# Antibody Fv designs against a NikR nickel-binding domain

The target is the transcription factor NikR nickel binding C-terminal domain-containing protein from Terriglobus albidus.

Target sequence: MRYEVQLELEDHHRMLSRVLQALEHAQAIVEHLTLDRRAGRLHCCLIAQVDSQRRARMESLLWKIHSVVRLSVYASPSPSTGCGRIP

Starting Fv, numbered sequentially along each chain (H: heavy, L: light; target residues have no prefix): VH: EVQLVESGGGLVQPGGSLRLSCAASGFTISDYFMHWVRQAPGKGLEWVASIFSFDGDIYYADSVKGRFTISADTSKNTAYLQMNSLRAEDTAVYYCARGVSARPADYWGQGTLVTVSS VL: DIQMTQSPSSLSASVGDRVTITCRASQSIIYNLAWYQQKPGKAPKLLIYSADTLQSGVPSRFSGSRSGTDFTLTISSLQPEDFATYYCQQQYNEPTTFGQGTKVEIK

In silico complex, binder last:
């Protein structure tokens, strides 16, 4: 199942690589990623494909990154939408 | 619905051992951090141990390191706290809790009382 | 270890009062702070996580805020069911540490 994942983190060295490692560990396939750095924050929006039974595990692995400020996850059934994508 | 049920508390002499169980239902424990938190009579909350069994991540409070062991059996959907070399200061109600969003505990069991006394 | 200094240790208030409880962290914990409510003989209940995000099912009279290492729980209009002990907990580093608690009593 496809999910739109919205993350805010404190922007420290290697934060993007830690996000991607967590998603790989969750066996999530990242189909799209947007990234914005502003005011000491890293704002990520990604489209991730993962088994719906493993959504909670993916969330726990992302929250395990202690610099995470906010995490929101939404179902995104279309492969061409989400994160401001235009078909 | 999410439920956590602790068991295994009781009266034990100093130096003794107990094993606490936390049976979970309504969710898969390997998908969440699981926590043990204790509260001595009339006192505040103290974190004891945590496990994220998917990764095998295990953490202990300094006060219990080397004496307590947290574990999980995913086939029984149950977390455990093995408590060895018990001391009077370990006397408390022990709560099992499920982590959500970082490590906040959104669901708690009813607690099981451990009394360490001669 | 990160120390959480909670104040006051107790307070008395009337129904309808605005109540404020403060926790100070001994170092930066960014937003990794939770607030819990505990009634006698019951397990704690999560009210707020990530310093300012209200847990589902918690009344909107509860709110949290952060200013640097100072964190505040506010009850905008105290209700009879709000008489309880409140704890903060930092979740930035292990050991995750609780404040000592604030008992809210009826005046």
């Amino acid at each position: 199942m496809r999910y739109e994942v919205q993350l805010e983190l404190e922007d420290h060295h290697r934060m993007l690589s830690r996000v991607l490692q967590a998603l790989e560990h969750a066996q999530a396939i990242v189909e799209h990623l947007t990234l914005d750095r502003r005011a000491g924050r890293l704002h990520c929006c990604l489209i991730a494909q993962v088994d719906s039974q493993r959504r909670a595990r993916m969330e726990s692995l992302l929250w395990k990154i202690h610099s995470v400020v906010r995490l929101s996850v939404y179902a995104s059934p279309s492969p061409s939408t989400g994160c401001g994508r235009i078909p | 619905e999410v439920q956590l049920v602790e068991s295994g508390g009781g009266l034990v002499q100093p130096g003794g051992s107990l094993r606490l169980s936390c049976a979970a239902s309504g969710f898969t424990i390997s998908d969440y951090f699981m926590h043990w938190v204790r509260q001595a009579p009339g006192k505040g909350l103290e974190w004891v141990a945590s496990i994220f069994s998917f990764d095998g991540d295990i953490y202990y409070a300094d006060s219990v390191k080397g004496r307590f062991t947290i574990s999980a059996d995913t086939s029984k959907n149950t977390a455990y706290l093995q408590m060895n070399s018990l001391r009077a200061e370990d006397t408390a109600v022990y709560y099992c809790a499920r982590g959500v969003s970082a490590r906040p505990a959104d669901y708690w069991g009813q607690g099981t009382l451990v009394t360490v006394s001669s | 270890d990160i120390q959480m200094t909670q104040s006051p240790s107790s307070l008395s208030a009337s129904v309808g009062d605005r109540v404020t409880i403060t926790c100070r962290a001994s170092q930066s914990i960014i937003y990794n702070l939770a607030w819990y409510q505990q009634k006698p003989g019951k397990a704690p209940k999560l009210l707020i996580y990530s310093a300012d995000t209200l847990q589902s099912g918690v009344p909107s009279r509860f709110s949290g805020s952060r200013s640097g290492t100072d964190f505040t729980l506010t009850i905008s209009s105290l209700q009879p069911e709000d008489f309880a002990t409140y704890y903060c907990q930092q979740q930035y580093n292990e050991p995750t540490t609780f404040g000592q608690g604030t008992k809210v009593e009826i005046k």

All structures and changes in binding described here are computed, and none has been checked by experiment.

## 1. H:D31Y/L:D52F

This candidate is predicted to bind far worse than the starting design. H:Asp31 in CDR-H1 forms a salt bridge with Arg57, and L:Asp52 in CDR-L2 forms one with Arg70. The aromatic replacements have no charge to offer these arginines, a likely cause, although the modelled complex is too uncertain to show their contacts.

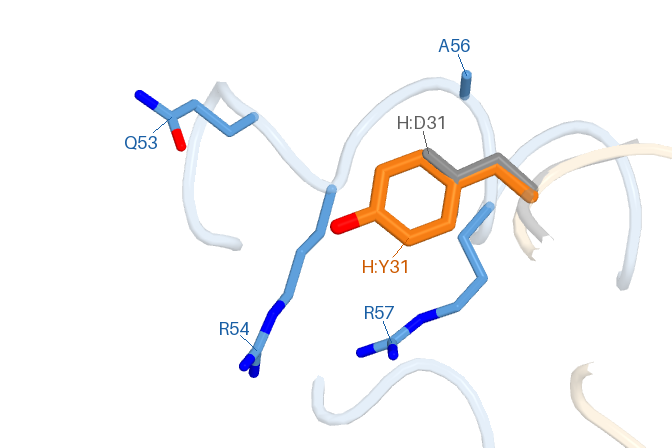
H:D31Y near Arg54, Ala56 and Arg57, with the old side chain gray, the new one orange and target residues blue. Dashes in these pictures mark polar contacts in a single prediction; only those that persist from model to model count as bonds in the text.

## 2. H:D57S/H:S101D

These edits are predicted to weaken binding greatly. Serine gives up the salt bridge from H:Asp57 in CDR-H2 to Lys64, while aspartate puts a charge where H:Ser101 in CDR-H3 rests against Trp63. Either could be costly, and no reliable placement emerges to separate them.

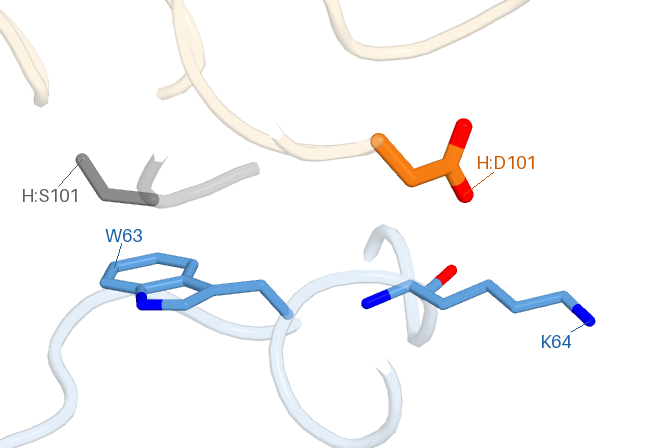
H:S101D near Trp63 and Lys64, with the candidate overlaid on the earlier design's pose.

## 3. H:F33Q/H:D55W

A much weaker binder than the start is expected. H:Phe33 in CDR-H1 lies against Lys64, and H:Asp55 in CDR-H2 pairs with that lysine's charge and hydrogen-bonds to His25. The edits plausibly deprive Lys64 of both aromatic cover and an acidic partner, but the new binding mode is unresolved.

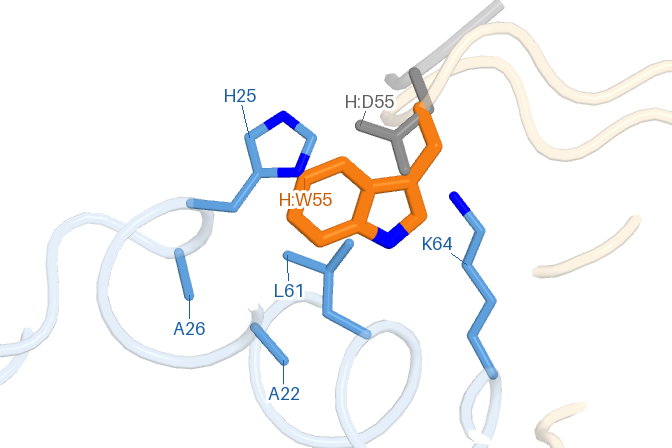
H:D55W near His25, Leu61 and Lys64, with the candidate overlaid on the earlier design's pose.

## 4. H:F52I/H:A102T/L:I30Y

The combination is predicted to be harmful. H:Phe52 in CDR-H2 spans helix residues Ser60, Leu61 and Lys64, whereas isoleucine only grazes Ser60. H:Thr102 keeps alanine's contact with Trp63, and L:Tyr30 in CDR-L1 adds a hydrogen bond to Glu10 and contact with Val69. Hydrogen bonds from H:Ser30 to Arg57 and L:Thr53 to Arg70 disappear. The heavy-chain losses may outweigh tyrosine's gains, and the starting design stays ahead.

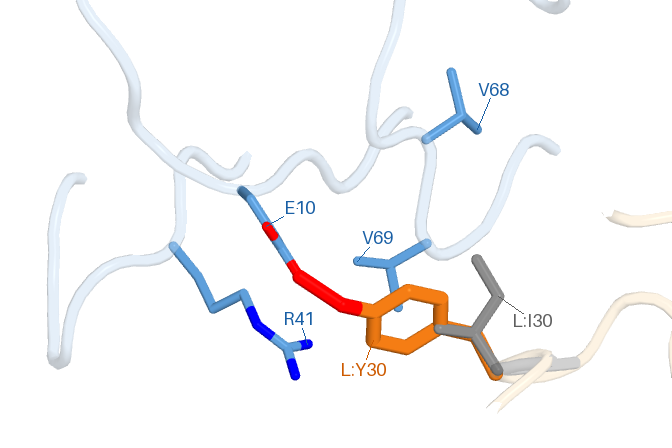
L:I30Y near Glu10 and Val69, with the old binder overlaid on the new pose.

## 5. H:S101G/L:Y92R

This candidate is predicted to bind better and becomes the best design so far. L:Tyr92 in CDR-L3 simply leans on His66. Arginine keeps that contact, forms a salt bridge with Glu10 and hydrogen-bonds to the loop backbone at His66 and Val68. H:Gly101 only brushes Ser60 and Trp63, while nearby H:Val100 now meets Glu59. Arginine's reach and charge are the likelier explanation, though glycine may contribute.

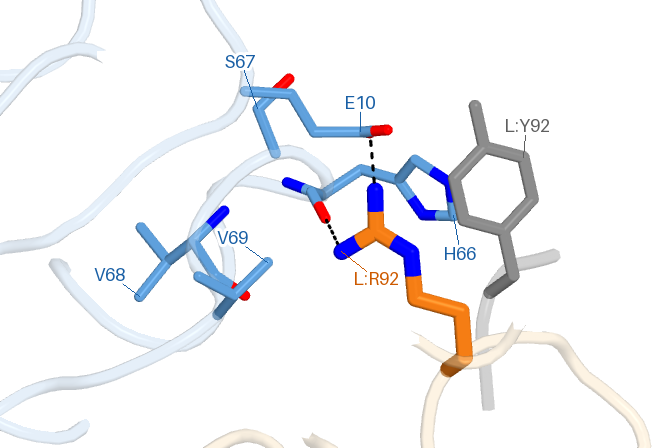
L:Y92R among Glu10, His66 and Val68.

## 6. H:D31P/H:F52L

Predicted binding falls far below that of candidate 5. In that design H:Asp31 pairs with Arg54 as well as Arg57. Proline preserves the packing against Ala56 and Arg57 and the backbone hydrogen bond to Ser60, but loses the salt bridges, and H:Ser30 releases Arg57. H:Leu52 reaches Ser60 but misses Leu61 and Lys64, suggesting that it, like isoleucine, covers the helix less well than a flat ring.

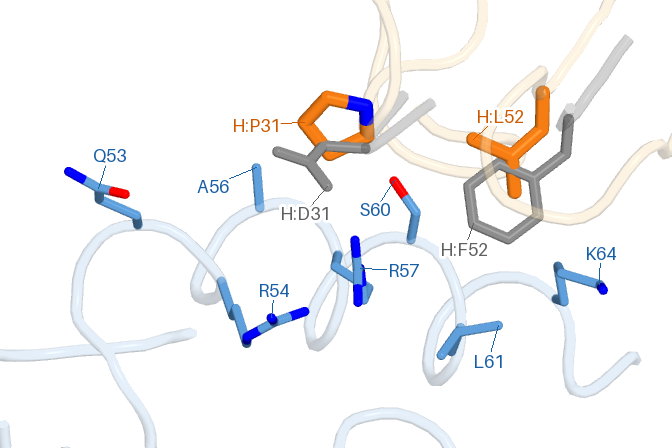
H:D31P/H:F52L beside Arg54, Arg57, Ser60, Leu61 and Lys64.

## 7. H:D55L/L:Y31D

The pair is predicted to be very harmful. H:Leu55 replaces the salt bridge to Lys64 with nonpolar contact to Leu61 and Lys64. In CDR-L1, L:Asp31 trades tyrosine's packing against Arg70 for salt bridges with Arg41 and Arg70, though it sits close to the like-charged Glu8. The lost charge pairing at Lys64 may matter more than these gains, but neither edit is tested alone.

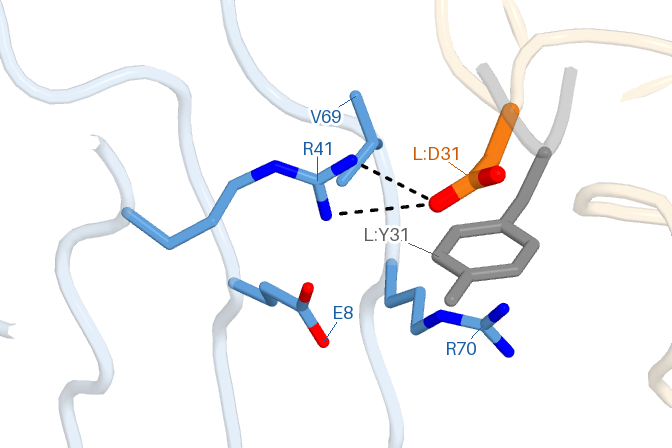
L:Y31D among Glu8, Arg41 and Arg70.

## 8. H:V100I/L:Y31L

These edits are predicted to be harmless but no help, so candidate 5 is kept. H:Ile100 in CDR-H3 gives up valine's contact with Glu59 and just skims Trp63. L:Leu31 settles on Val69 in place of Arg70, while L:Asn32 gains a hydrogen bond to the Val68 backbone and L:Asn93 one to His66. The exchanges appear to balance, and an aromatic ring at L:31 seems dispensable.

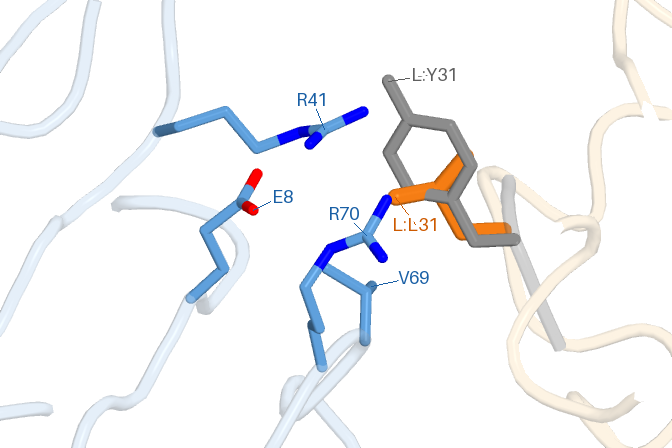
L:Y31L near Val69 and Arg70.

## 9. H:D31G/H:F54Y

This candidate is expected to be a far weaker binder. H:Gly31 retains only the backbone hydrogen bond to Ser60, and H:Ser30 again lets go of Arg57. H:Tyr54 in CDR-H2 preserves phenylalanine's packing against His25, Arg57 and Leu61, adding a hydrogen bond to the His25 backbone. Stripping the acid from Arg54 and Arg57 is the more probable cause, consistent with candidates 1 and 6.

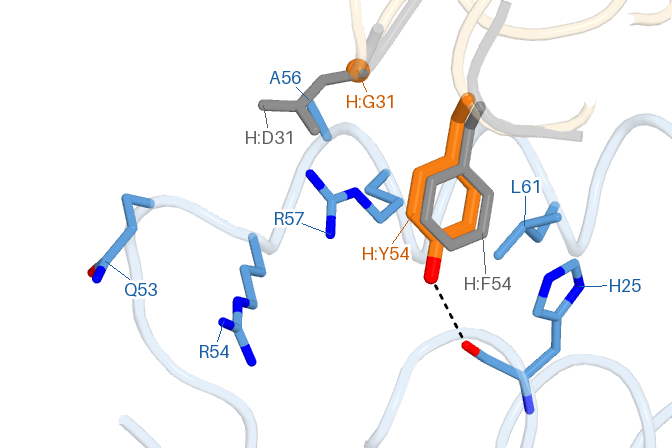
H:D31G/H:F54Y beside His25, Arg54, Arg57 and Leu61.

## 10. H:F54Y/L:Y31W/L:N32L

Together these edits are predicted to weaken binding. H:Tyr54 makes the same added hydrogen bond, L:Trp31 lies on Val69 instead of Arg70, and L:Leu32 in CDR-L1, like asparagine, only skims the target. H:Val100 loses Glu59, and L:Arg92 loses its bond to the His66 backbone. Bulky tryptophan may disturb its neighbours, but the contacts single out no cause.

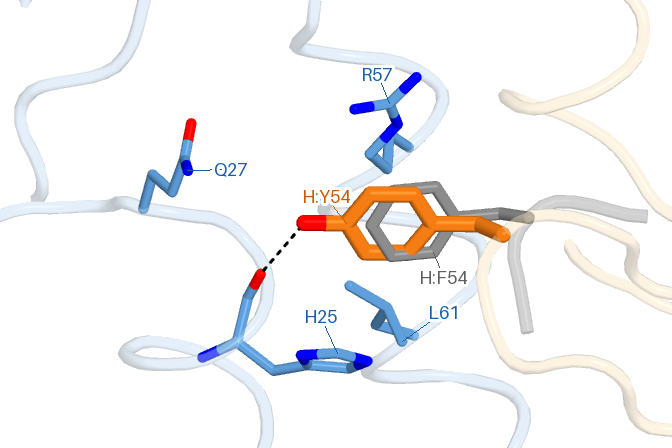
H:F54Y near His25, Arg57 and Leu61.

## 11. H:D55E/L:R92Q

The candidate is predicted to bind worse than candidate 5. H:Glu55 keeps the salt bridge to Lys64, hydrogen-bonds to His25 and touches Leu61. L:Gln92 links to His66 through its own backbone but lacks arginine's salt bridge to Glu10 and bond to Val68, and neighbouring contacts shift. With the acid at H:55 preserved, the result points toward the value of L:Arg92.

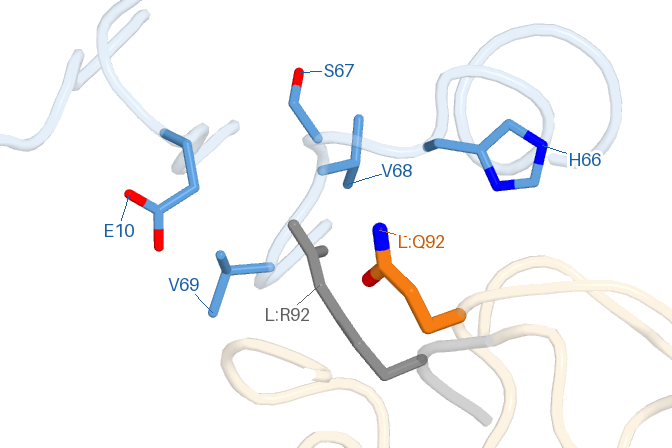
L:R92Q near Glu10, His66 and Val68.

## 12. H:D106T/L:Y31E

These edits are predicted to strengthen binding, giving a new best design so far. L:Glu31 exchanges tyrosine's contact with Arg70 for a salt bridge to Arg41 and packing against Val69, despite nearby Glu8. L:Asn32 and L:Ser50 gain hydrogen bonds to the backbone of Val68 and Val69, respectively, while H:Phe52 loses Lys64. Neither residue at H:106 in CDR-H3 touches the target steadily, so any effect there is probably indirect. An acid appears to suit L:31, which shifts suspicion in candidate 7 toward H:D55L.

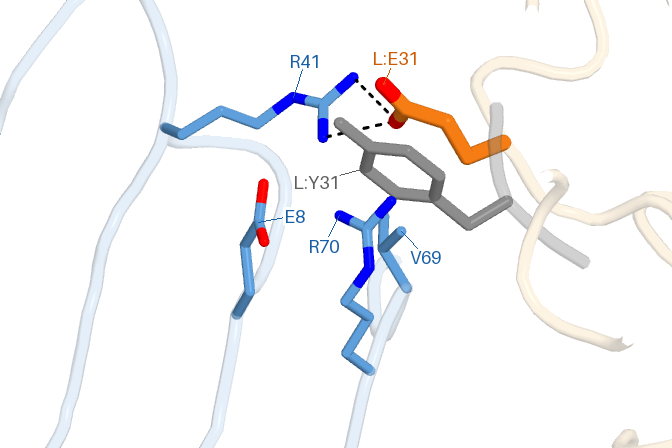
L:Y31E among Glu8, Arg41 and Val69.

## 13. H:F54Q/H:D55Q/L:I30Q

A large drop from candidate 12 is predicted. H:Gln54 hydrogen-bonds to Arg57 but abandons His25 and Leu61. H:Gln55 loses the bond to His25 and reduces the Lys64 salt bridge to a neutral hydrogen bond. CDR-H1 also sheds contacts with Ala56, Arg57 and Lys64. L:Gln30 adds hydrogen bonds to Glu10 and Arg41, which apparently cannot offset the looser hold on the helices.

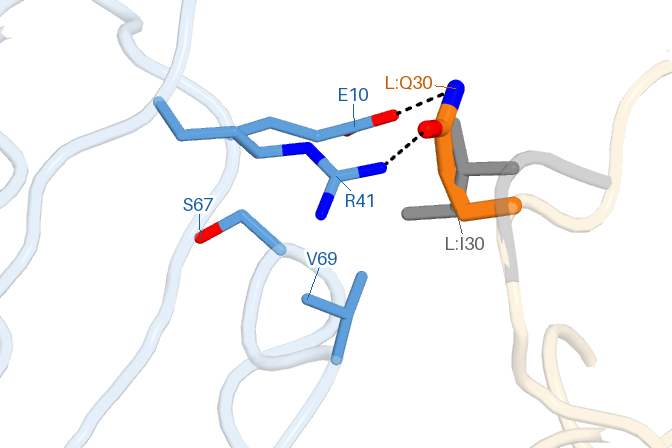
L:I30Q near Glu10, Arg41 and Val69.

## 14. L:I30N/L:N32L

Predicted binding is essentially unchanged, and candidate 12 stays. L:Asn30 keeps isoleucine's contacts and adds a hydrogen bond to Glu10. L:Leu32 swaps the bond to the Val68 backbone for packing against Val69, while L:Glu31 and L:Ser50 lose contacts with that valine. Polar and nonpolar gains and losses seem to cancel.

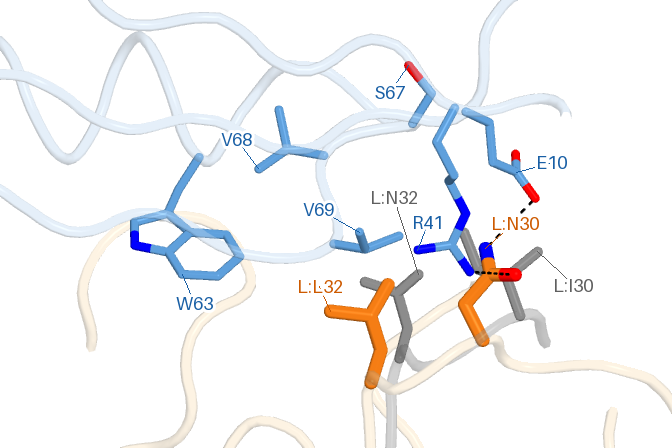
L:I30N/L:N32L near Glu10, Val68 and Val69.

## 15. H:A102P/H:R103Y/L:N32L

This candidate is expected to be a stronger binder and takes over as the best design so far. In CDR-H3, H:Pro102 sits against Trp63, which alanine only grazes in candidate 12, while H:Tyr103 gives up arginine's contact with it. L:Leu32 again trades the Val68 hydrogen bond for Val69 packing. Since that edit also appears in candidates 10 and 14 without a net gain, the CDR-H3 edits are the likelier source. Proline may both cover the indole ring and stiffen the loop.

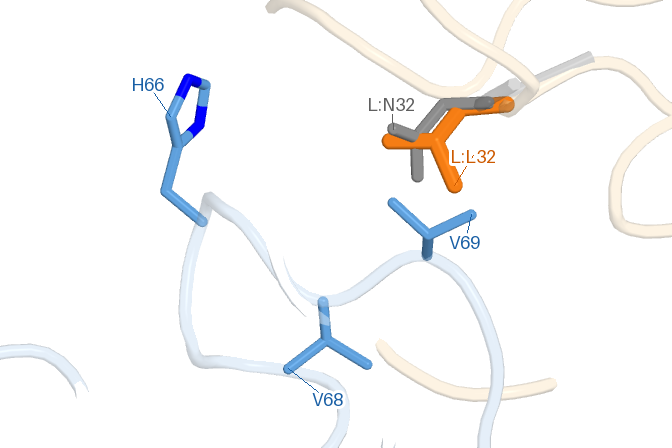
L:N32L near His66, Val68 and Val69.

## 16. H:V100L/L:T53R

The pair is predicted to make little difference and is not carried forward. H:Leu100 meets Trp63 just as valine does. L:Arg53 in CDR-L2 lies against Arg70, which threonine hardly reaches, but brings like charges together. Repulsion may cancel the extra contact.

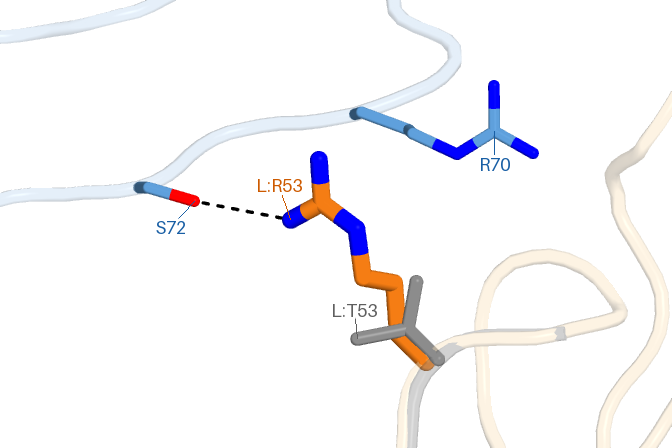
L:T53R beside Arg70 and Ser72.

## The final design and what the target favors

Candidate 15 is the best overall and is predicted to bind far better than the start, with a confidently modelled interface. It carries H:S101G/H:A102P/H:R103Y/H:D106T and L:Y31E/L:N32L/L:Y92R.

Final sequences: VH: EVQLVESGGGLVQPGGSLRLSCAASGFTISDYFMHWVRQAPGKGLEWVASIFSFDGDIYYADSVKGRFTISADTSKNTAYLQMNSLRAEDTAVYYCARGVGPYPATYWGQGTLVTVSS VL: DIQMTQSPSSLSASVGDRVTITCRASQSIIELLAWYQQKPGKAPKLLIYSADTLQSGVPSRFSGSRSGTDFTLTISSLQPEDFATYYCQQQRNEPTTFGQGTKVEIK

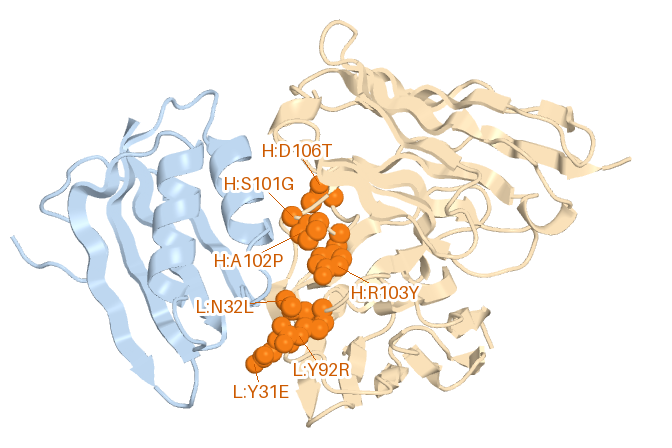
The final complex, with the target pale blue, the binder pale orange and side chains that differ from the start as orange spheres.

Because every candidate combines edits, the preferences at individual positions are inferences. On the helical face, the predictions favor keeping acids at H:31 for Arg54 and Arg57, and at H:55 and H:57 for Lys64. They also favor phenylalanines at H:33, H:52 and H:54, covering Lys64, Ser60, Leu61 and His25. Beside Trp63, the preferred CDR-H3 has an aliphatic residue at H:100, glycine at H:101 and proline at H:102.

Along the strands and adjoining loop, the predictions favor complementary charges: arginine at L:92 for Glu10, glutamate at L:31 for Arg41 and aspartate at L:52 for Arg70. L:30 and L:32, near Val69, appear to tolerate either an aliphatic residue or asparagine.

The edits to avoid are those that neutralize these charge pairs, replace the heavy-chain rings with aliphatic or polar side chains, or put an acid at H:101. Extra hydrogen bonds elsewhere do not make up for a weakened hold on the helices in these predictions.